The target was a NIPSNAP domain-containing protein from the Terrabacteria group.

Target sequence: MRIELTRFRVREGARAKVDEWMAFLNENEDAVRETLEPEEMYVETIFHEVVDNVDYLYWYSVQGESGQSVNHSEHWLDKHHVAFWKECIDDTYPGEDLTPRVHMVPQRVEAAMVPLVCE

Starting nanobody, numbered sequentially along the chain: EVQLVESGGRLVRTGGSLRLSCAASGFTRIFNVVGWFRQAPGKEREVVAAIDLFDGDTWHADSVKGRFTISRDNAKNTVYLQMNSLKPEDTAVYYCAAGKGYSFRSDFFRYWGQGTQVTVSS

Predicted starting complex, target first:
């Protein structure tokens, strides 16, 4: 199980495009779910923070060890998602990984975090 | 932590060819770009080529353009550096590196392999 939190900086002036991006994801939940299972992505949550008039996006994920990368996806939703990323995420600011310290999940929920097909 | 493993470095003659391979557990999950770097003795590490893992866009340094080609094989989760028309000045340790975010800037590459030696003899 891989638990990650990565901070990315938003391009100056791109807040409105980020709003479009988040609305796109929220409005297409069924398609999003289609992309998550092949990735073994059990949780993916995007947080948005504004600090001193600078926007940051935080990518929280709980993912299995053998999932498909979004980089190999031909899914239409992922194509739009990566296009939004390239427009919104500041390419002069390397993403920063935060260190997980504690990960707390009830046993019944953790037991469900397994690949859909193993046989 | 994702492990990057280079292979294929060896001794070759001037004018020869060599293909380096970079395998990564986890290419499927966290990296957006992969690059090849090299470091000759007493020199700073320099980026040689890079590839965007999503759209396949590539970049090559002027010193190797037309001779070296970065590519990927999605089925094997492997990135390659095909090196042709090798010169003695290409002698270096070659490193595979990966980064988060879609940028070929050298400071985006924060995950490194151990390196593989390429030696080009006269």
């Amino acid at each position: 199980m891989r638990i990650e939190l990565t901070r990315f900086r938003v391009r100056e002036g791109a807040r409105a495009k980020v709003d479009e991006w988040m609305a796109f994801l929220n409005e297409n939940e069924d398609a999003v779910r289609e992309t998550l299972e092949p990735e073994e992505m059990y949780v993916e949550t995007i947080f948005h923070e504004v600090v001193d008039n600078v926007d940051y996006l935080y990518w929280y994920s709980v993912q299995g060890e053998s999932g498909q990368s979004v980089n190999h996806s031909e899914h239409w939703l992922d194509k739009h998602h990566v296009a939004f990323w390239k427009e919104c995420i500041d390419d002069t600011y390397p993403g920063e990984d935060l260190t997980p310290r504690v990960h707390m999940v009830p046993q019944r929920v953790e037991a469900a975090m397994v690949p859909l097909v193993c046989e | 932590e994702v492990q990057l493993v280079e292979s294929g470095g060896r001794l070759v003659r001037t004018g020869g060819s060599l293909r380096l391979s970079c395998a990564a557990s986890g290419f499927t999950r966290i990296f957006n770009v992969v690059g090849w770097f090299r470091q000759a003795p007493g020199k700073e590490r320099e980026v040689v080529a890079a590839i965007d893992l999503f759209d396949g866009d590539t970049w090559h340094a002027d010193s190797v353009k037309g001779r070296f080609t970065i590519s990927r094989d999605n089925a094997k989760n492997t990135v390659y550096l095909q090196m042709n028309s090798l010169k003695p000045e290409d002698t270096a340790v070659y490193y595979c590196a990966a980064g988060k975010g879609y940028s070929f800037r050298s400071d985006f590459f924060r995950y490194w392999g151990q390196g593989t030696q390429v030696t080009v003899s006269s």

All structures and effects described here were predicted by a model, and none was tested in the laboratory.

The first design made the nanobody changes L53I/F54L/Y102S. In CDR2, L53 rested against target N71, and F54 against V70, N71, K79 and V82. In CDR3, Y102 hydrogen-bonded to target N71 and lay across V82, W85 and K86. Predicted affinity decreased, and the start remained the running best. I53 still met N71, but L54 lost K79, S102 only grazed the target, and the nanobody shifted position. Shrinking both aromatic residues probably left the target's helical surface less well covered.

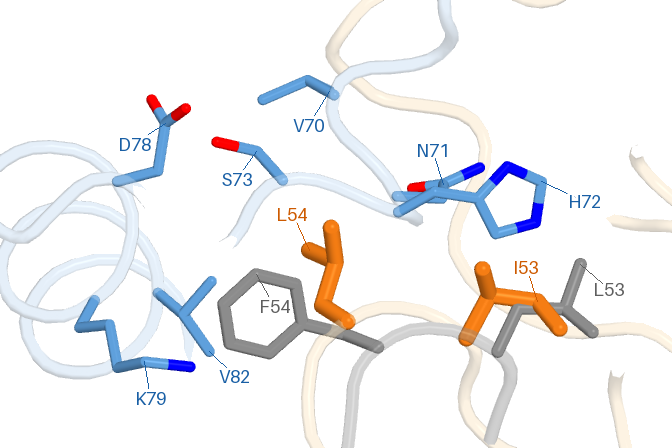
F54L and L53I are shown near target V70, N71, K79 and V82, with old side chains gray, new ones orange and target residues blue. Each close-up shows one of several predicted models, with close polar atoms joined by dashes; some don't hold up in repeat predictions, and the text doesn't count them.

In T28G/D107E, both original residues made only glancing contact, T28 in CDR1 with target S69 and H72, and D107 in CDR3 with target P94. The prediction was essentially unchanged, and the start was retained. G28 brushed target R2 and Q63, while E107 stayed near P94. The backbones of binder G26 and F27 gained hydrogen bonds to target R2, perhaps offsetting the loss of the bond from Y102 to target N71.

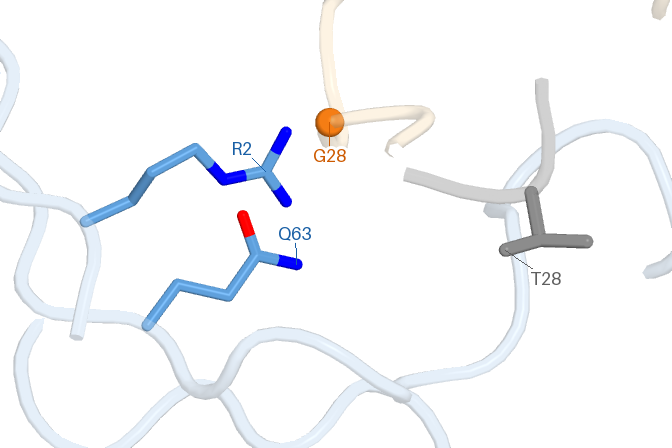
T28G is shown near target R2 and Q63, with the old binder superimposed on the new pose.

T28G/I30T/F31T combined the same glycine with further CDR1 changes. I30 had only skimmed target R2 and E4, and F31 had hydrogen-bonded to target N71 through its backbone. Predicted affinity increased greatly, making this the running best. T30 hydrogen-bonded to target T6 and nestled against F8, W59 and W85, while T31 kept the backbone bond. Binder R29 also gained a salt bridge to target E39. The small, polar T30 plausibly let the loop settle against the target's strands, although no change was tested alone.

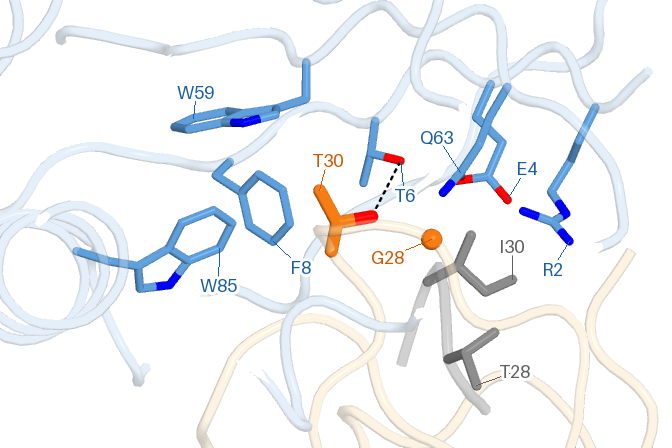
I30T and T28G are shown with target R2, T6, F8, W59 and W85, the old binder overlaid on the new pose.

On this new background, K100R/Y102F/F108Y altered CDR3. K100 had lain against target T6 and F8 and formed a salt bridge with D97. Y102 had covered target V82, W85 and K86, and F108 the target loop from D91 to P94. The calculation strongly disfavored the design, and it was dropped. No reliable binding geometry emerged, so the cost of these seemingly conservative changes could not be traced to particular contacts.

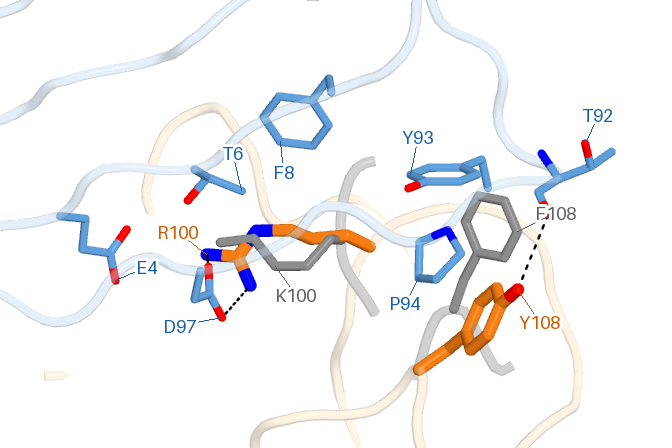
K100R and F108Y are shown with target T6, F8, Y93, P94 and D97.

Next came T31F/Y102F/R110K. T31 had made the backbone bond to target N71, Y102 had occupied the patch around target W85, and R110 in CDR3 had hydrogen-bonded to the backbone of target G95. This design came out far behind the running best in the prediction. Each replacement preserved its predecessor's contacts, and binder K100 even gained a salt bridge to target E4, so the contacts did not explain the result.

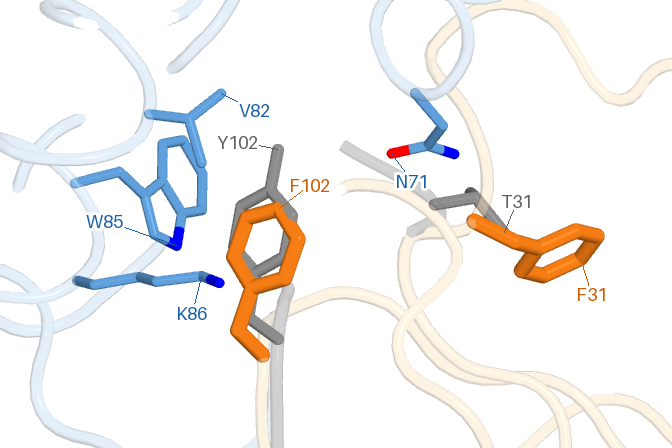
Y102F and T31F are shown beside target N71, V82, W85 and K86.

D52Q/Y111D replaced a CDR2 aspartate that formed a salt bridge with target K86 and a CDR3 tyrosine that hydrogen-bonded to target D97. Predicted affinity decreased, and neither change was kept. Q52 offered K86 only a neutral hydrogen bond, and D111 made no lasting contact. Losing the charge pair may have contributed, as may placing an acid near the target's acidic D97.

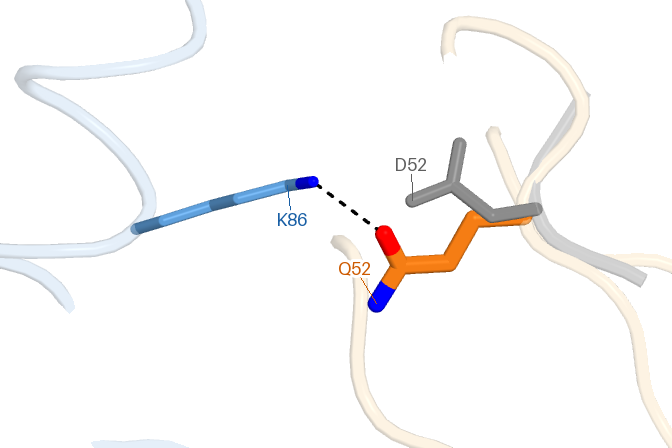
D52Q is shown next to target K86.

R29N/K100N/R110L exchanged basic residues for neutral ones. R29 in CDR1 had formed salt bridges with target E39, E44 and D78, hydrogen-bonded to T35, and leaned on M41 and V70. K100 had paired with target D97, and R110 had bonded to target G95. Predicted affinity decreased sharply, leaving the running best in place. The model could not place the nanobody with confidence, possibly because it had lost charges that complemented the target's acidic patches.

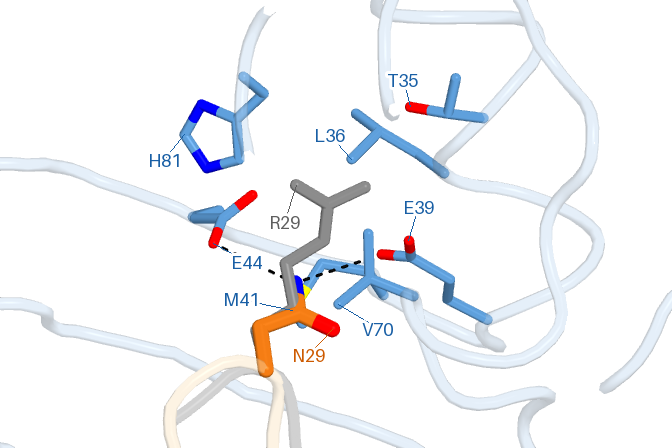
R29N is shown among target T35, E39, M41, E44 and V70.

Y102F/F104L/R110K revisited the residues facing target W85 and G95, and added a change at F104, a CDR3 residue without stable target contact. The design was strongly disfavored by the calculation and was discarded. F102 left the helical patch and merely brushed target D91, K110 lacked the hydrogen bond to G95, and L104 stayed out of the interface. F104 may have supported the shape of CDR3, but Y102F and R110K had already fared poorly in a design that retained it.

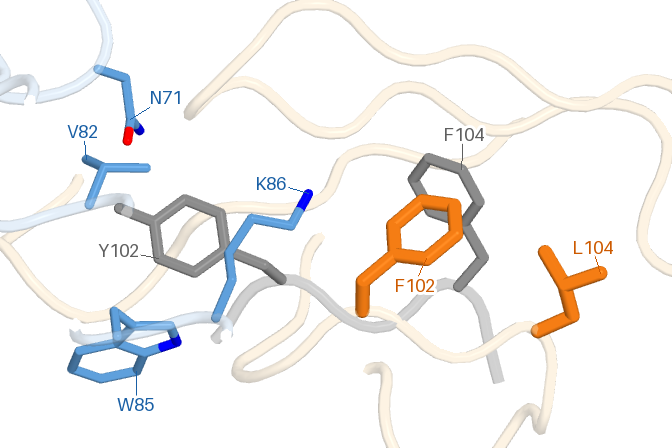
Y102F and F104L are shown with target N71, V82, W85 and K86.

Also in CDR3, R105L/F108W changed an arginine that lightly touched target D91 and T92 and the phenylalanine lying along target D91 to P94. It came out behind in the prediction and was not kept. L105 grazed D91. W108 lost T92 but reached target F8 and W85 and hydrogen-bonded to the D91 backbone, while binder T30 lost its own contact with W85. The larger ring may have competed with CDR1 for the same surface.

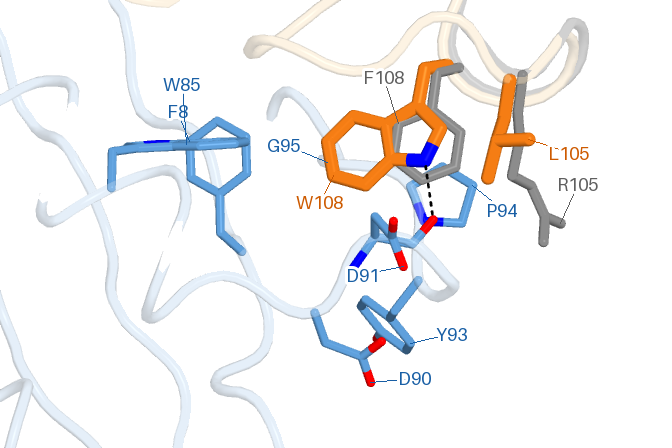
F108W and R105L are shown near target F8, W85, D91, Y93 and P94.

G26K/R29K placed lysines in CDR1, where the G26 backbone had bonded to target R2 and R29 had engaged target T35, E39, E44 and D78. A large decrease in predicted affinity followed, and the running best stood. K26 kept its bond and added contacts with target Q63 and G67. K29 still paired with E39 and E44 but lost T35 and D78, and binder T31, N32 and F54 lost interactions with target N71. Lysine probably could not reproduce arginine's broad hydrogen-bonding network, although losing the flexible glycine may also have mattered.

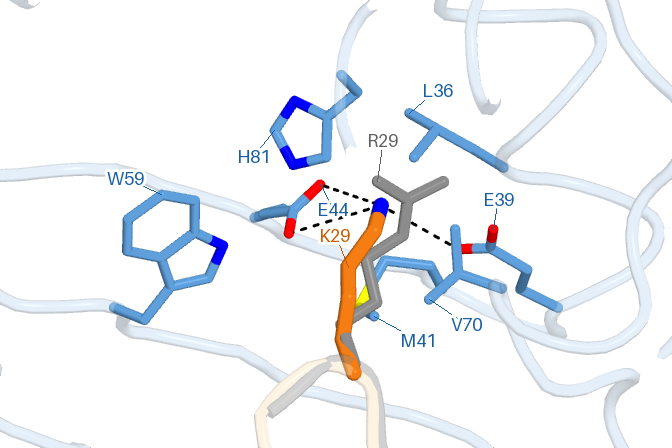
R29K is shown among target E39, M41, E44 and V70.

L53N/F54S made CDR2 more polar. Both original residues had touched target N71, and F54 had also covered D78, K79 and V82. The design finished far behind in the prediction and was set aside. N53 and S54 still met N71, and S54 hydrogen-bonded to target K86, but the ring's other contacts were gone. A hydrogen bond was probably poor compensation for that aromatic packing.

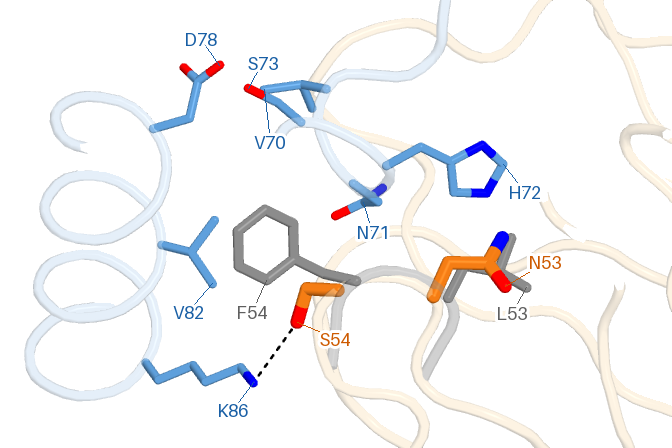
F54S and L53N are shown with target N71, D78, V82 and K86.

G26S/R29A/L53N involved the glycine bonded to target R2, the arginine in the target's acidic cluster, and the leucine beside target N71. The calculation heavily disfavored it relative to the running best. No dependable pose was available to interpret, but the result matched the other replacements of R29 in suggesting a need for arginine there.

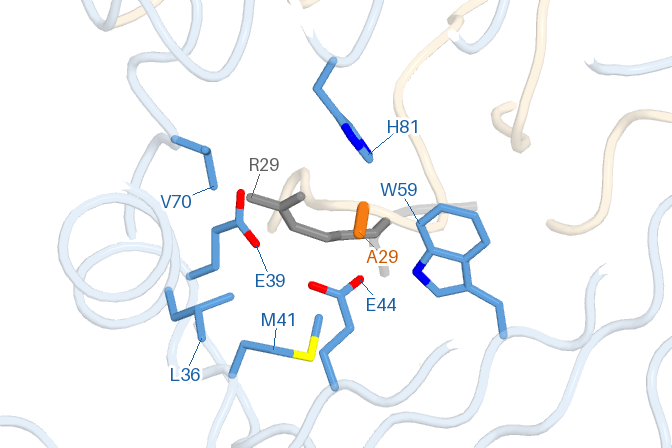
R29A is shown with target E39, M41, E44 and V70.

G99A/R110K paired a change at a CDR3 glycine that had no persistent target contact with one at the arginine bonded to target G95. Predicted affinity increased, and this design became the running best. K110 kept the G95 bond and added a salt bridge to target E96. A99 made no steady contact, but binder K100 gained a salt bridge to target E4, and G28 a backbone hydrogen bond to target V70. Alanine may have steadied the loop in a shape that suited both lysines. R110K had not formed the E96 bridge in earlier combinations, so its value seemed to depend on context.

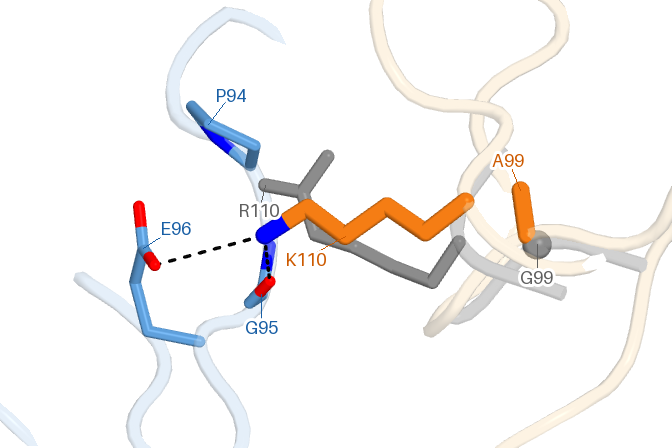
R110K and G99A are shown near target P94, G95 and E96.

With those changes carried forward, D52E/Y102F/S103G altered the aspartate paired with target K86, the tyrosine over target V82, W85 and K86, and a CDR3 serine bonded to the backbone of target D91. Predicted affinity decreased, so the design was not adopted. E52 and F102 preserved the old contacts, whereas G103 lost the hydrogen bond. That loss, perhaps with added loop flexibility, was the most visible explanation.

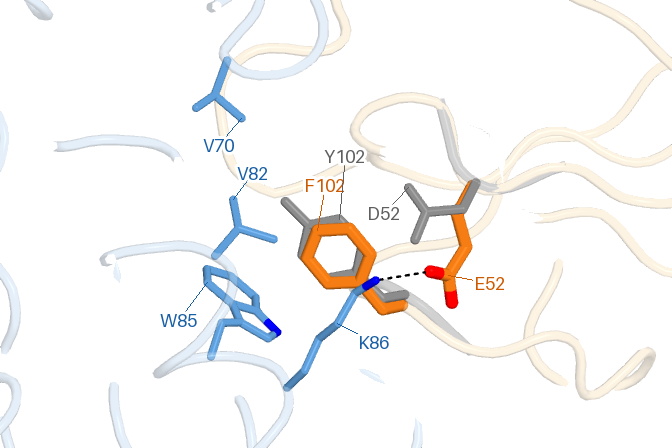
Y102F and D52E are shown beside target V82, W85 and K86.

L53R/F104R substituted arginine for the leucine against target N71 and for the CDR3 phenylalanine that lacked a steady partner on the target. It came out far behind the running best in the prediction. R104 remained unengaged, R53 lay against target V70 instead, and binder T31 and N32 lost their hydrogen bonds to N71. The long, charged side chain at position 53 may have disturbed the fit of neighboring CDR1.

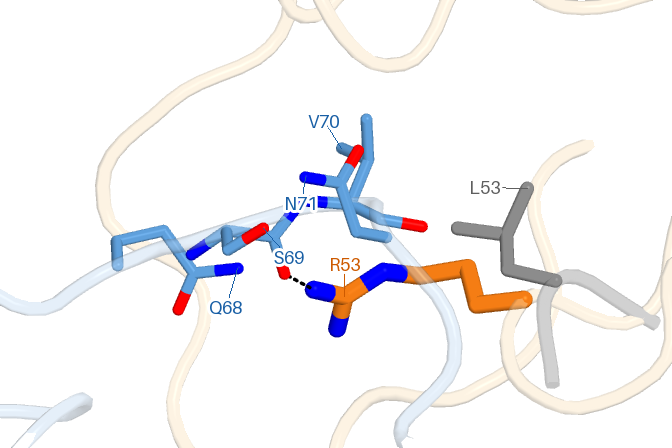
L53R is shown near target Q68, S69, V70 and N71.

The best design overall carried T28G/I30T/F31T/G99A/R110K. Its predicted affinity was far above that of the start, and its interface was modelled with confidence.

Final sequence: EVQLVESGGRLVRTGGSLRLSCAASGFGRTTNVVGWFRQAPGKEREVVAAIDLFDGDTWHADSVKGRFTISRDNAKNTVYLQMNSLKPEDTAVYYCAAAKGYSFRSDFFKYWGQGTQVTVSS

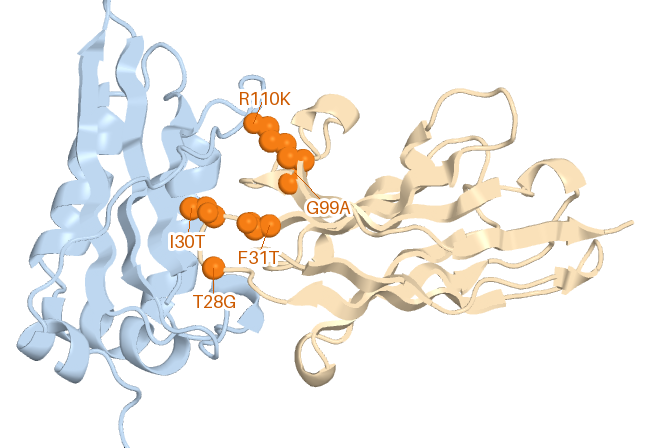
The whole final complex is shown with the target pale blue, the binder pale orange, and side chains that differ from the start as orange spheres.

The predictions favored a binder that engaged this target with all three CDRs, although each preference was inferred from changes made in groups. In CDR1, they favored arginine at 29 for target E39, E44 and D78, and a small, polar threonine at 30 against target F8, W59 and W85. Glycines at 26 and 28 supplied backbone hydrogen bonds, while T31 and N32 held target N71. In CDR2, they favored leucine at 53, an aromatic ring at 54, and acids at 52 and 55 facing target K86. In CDR3, they favored alanine at 99 with lysines at 100 and 110 for target E4, D97 and E96, tyrosine at 102 over target W85, phenylalanine at 108 along target D91 to P94, and hydrogen-bonding side chains at 103 and 111.

The calculation disfavored designs that removed these complementary charges, shrank the aromatic residues, enlarged F108, or replaced R29, L53 or F104. Every design containing Y102F also fell behind, even when the ring kept its contacts, so neither chemical similarity nor preserved contacts guaranteed that predicted affinity would hold.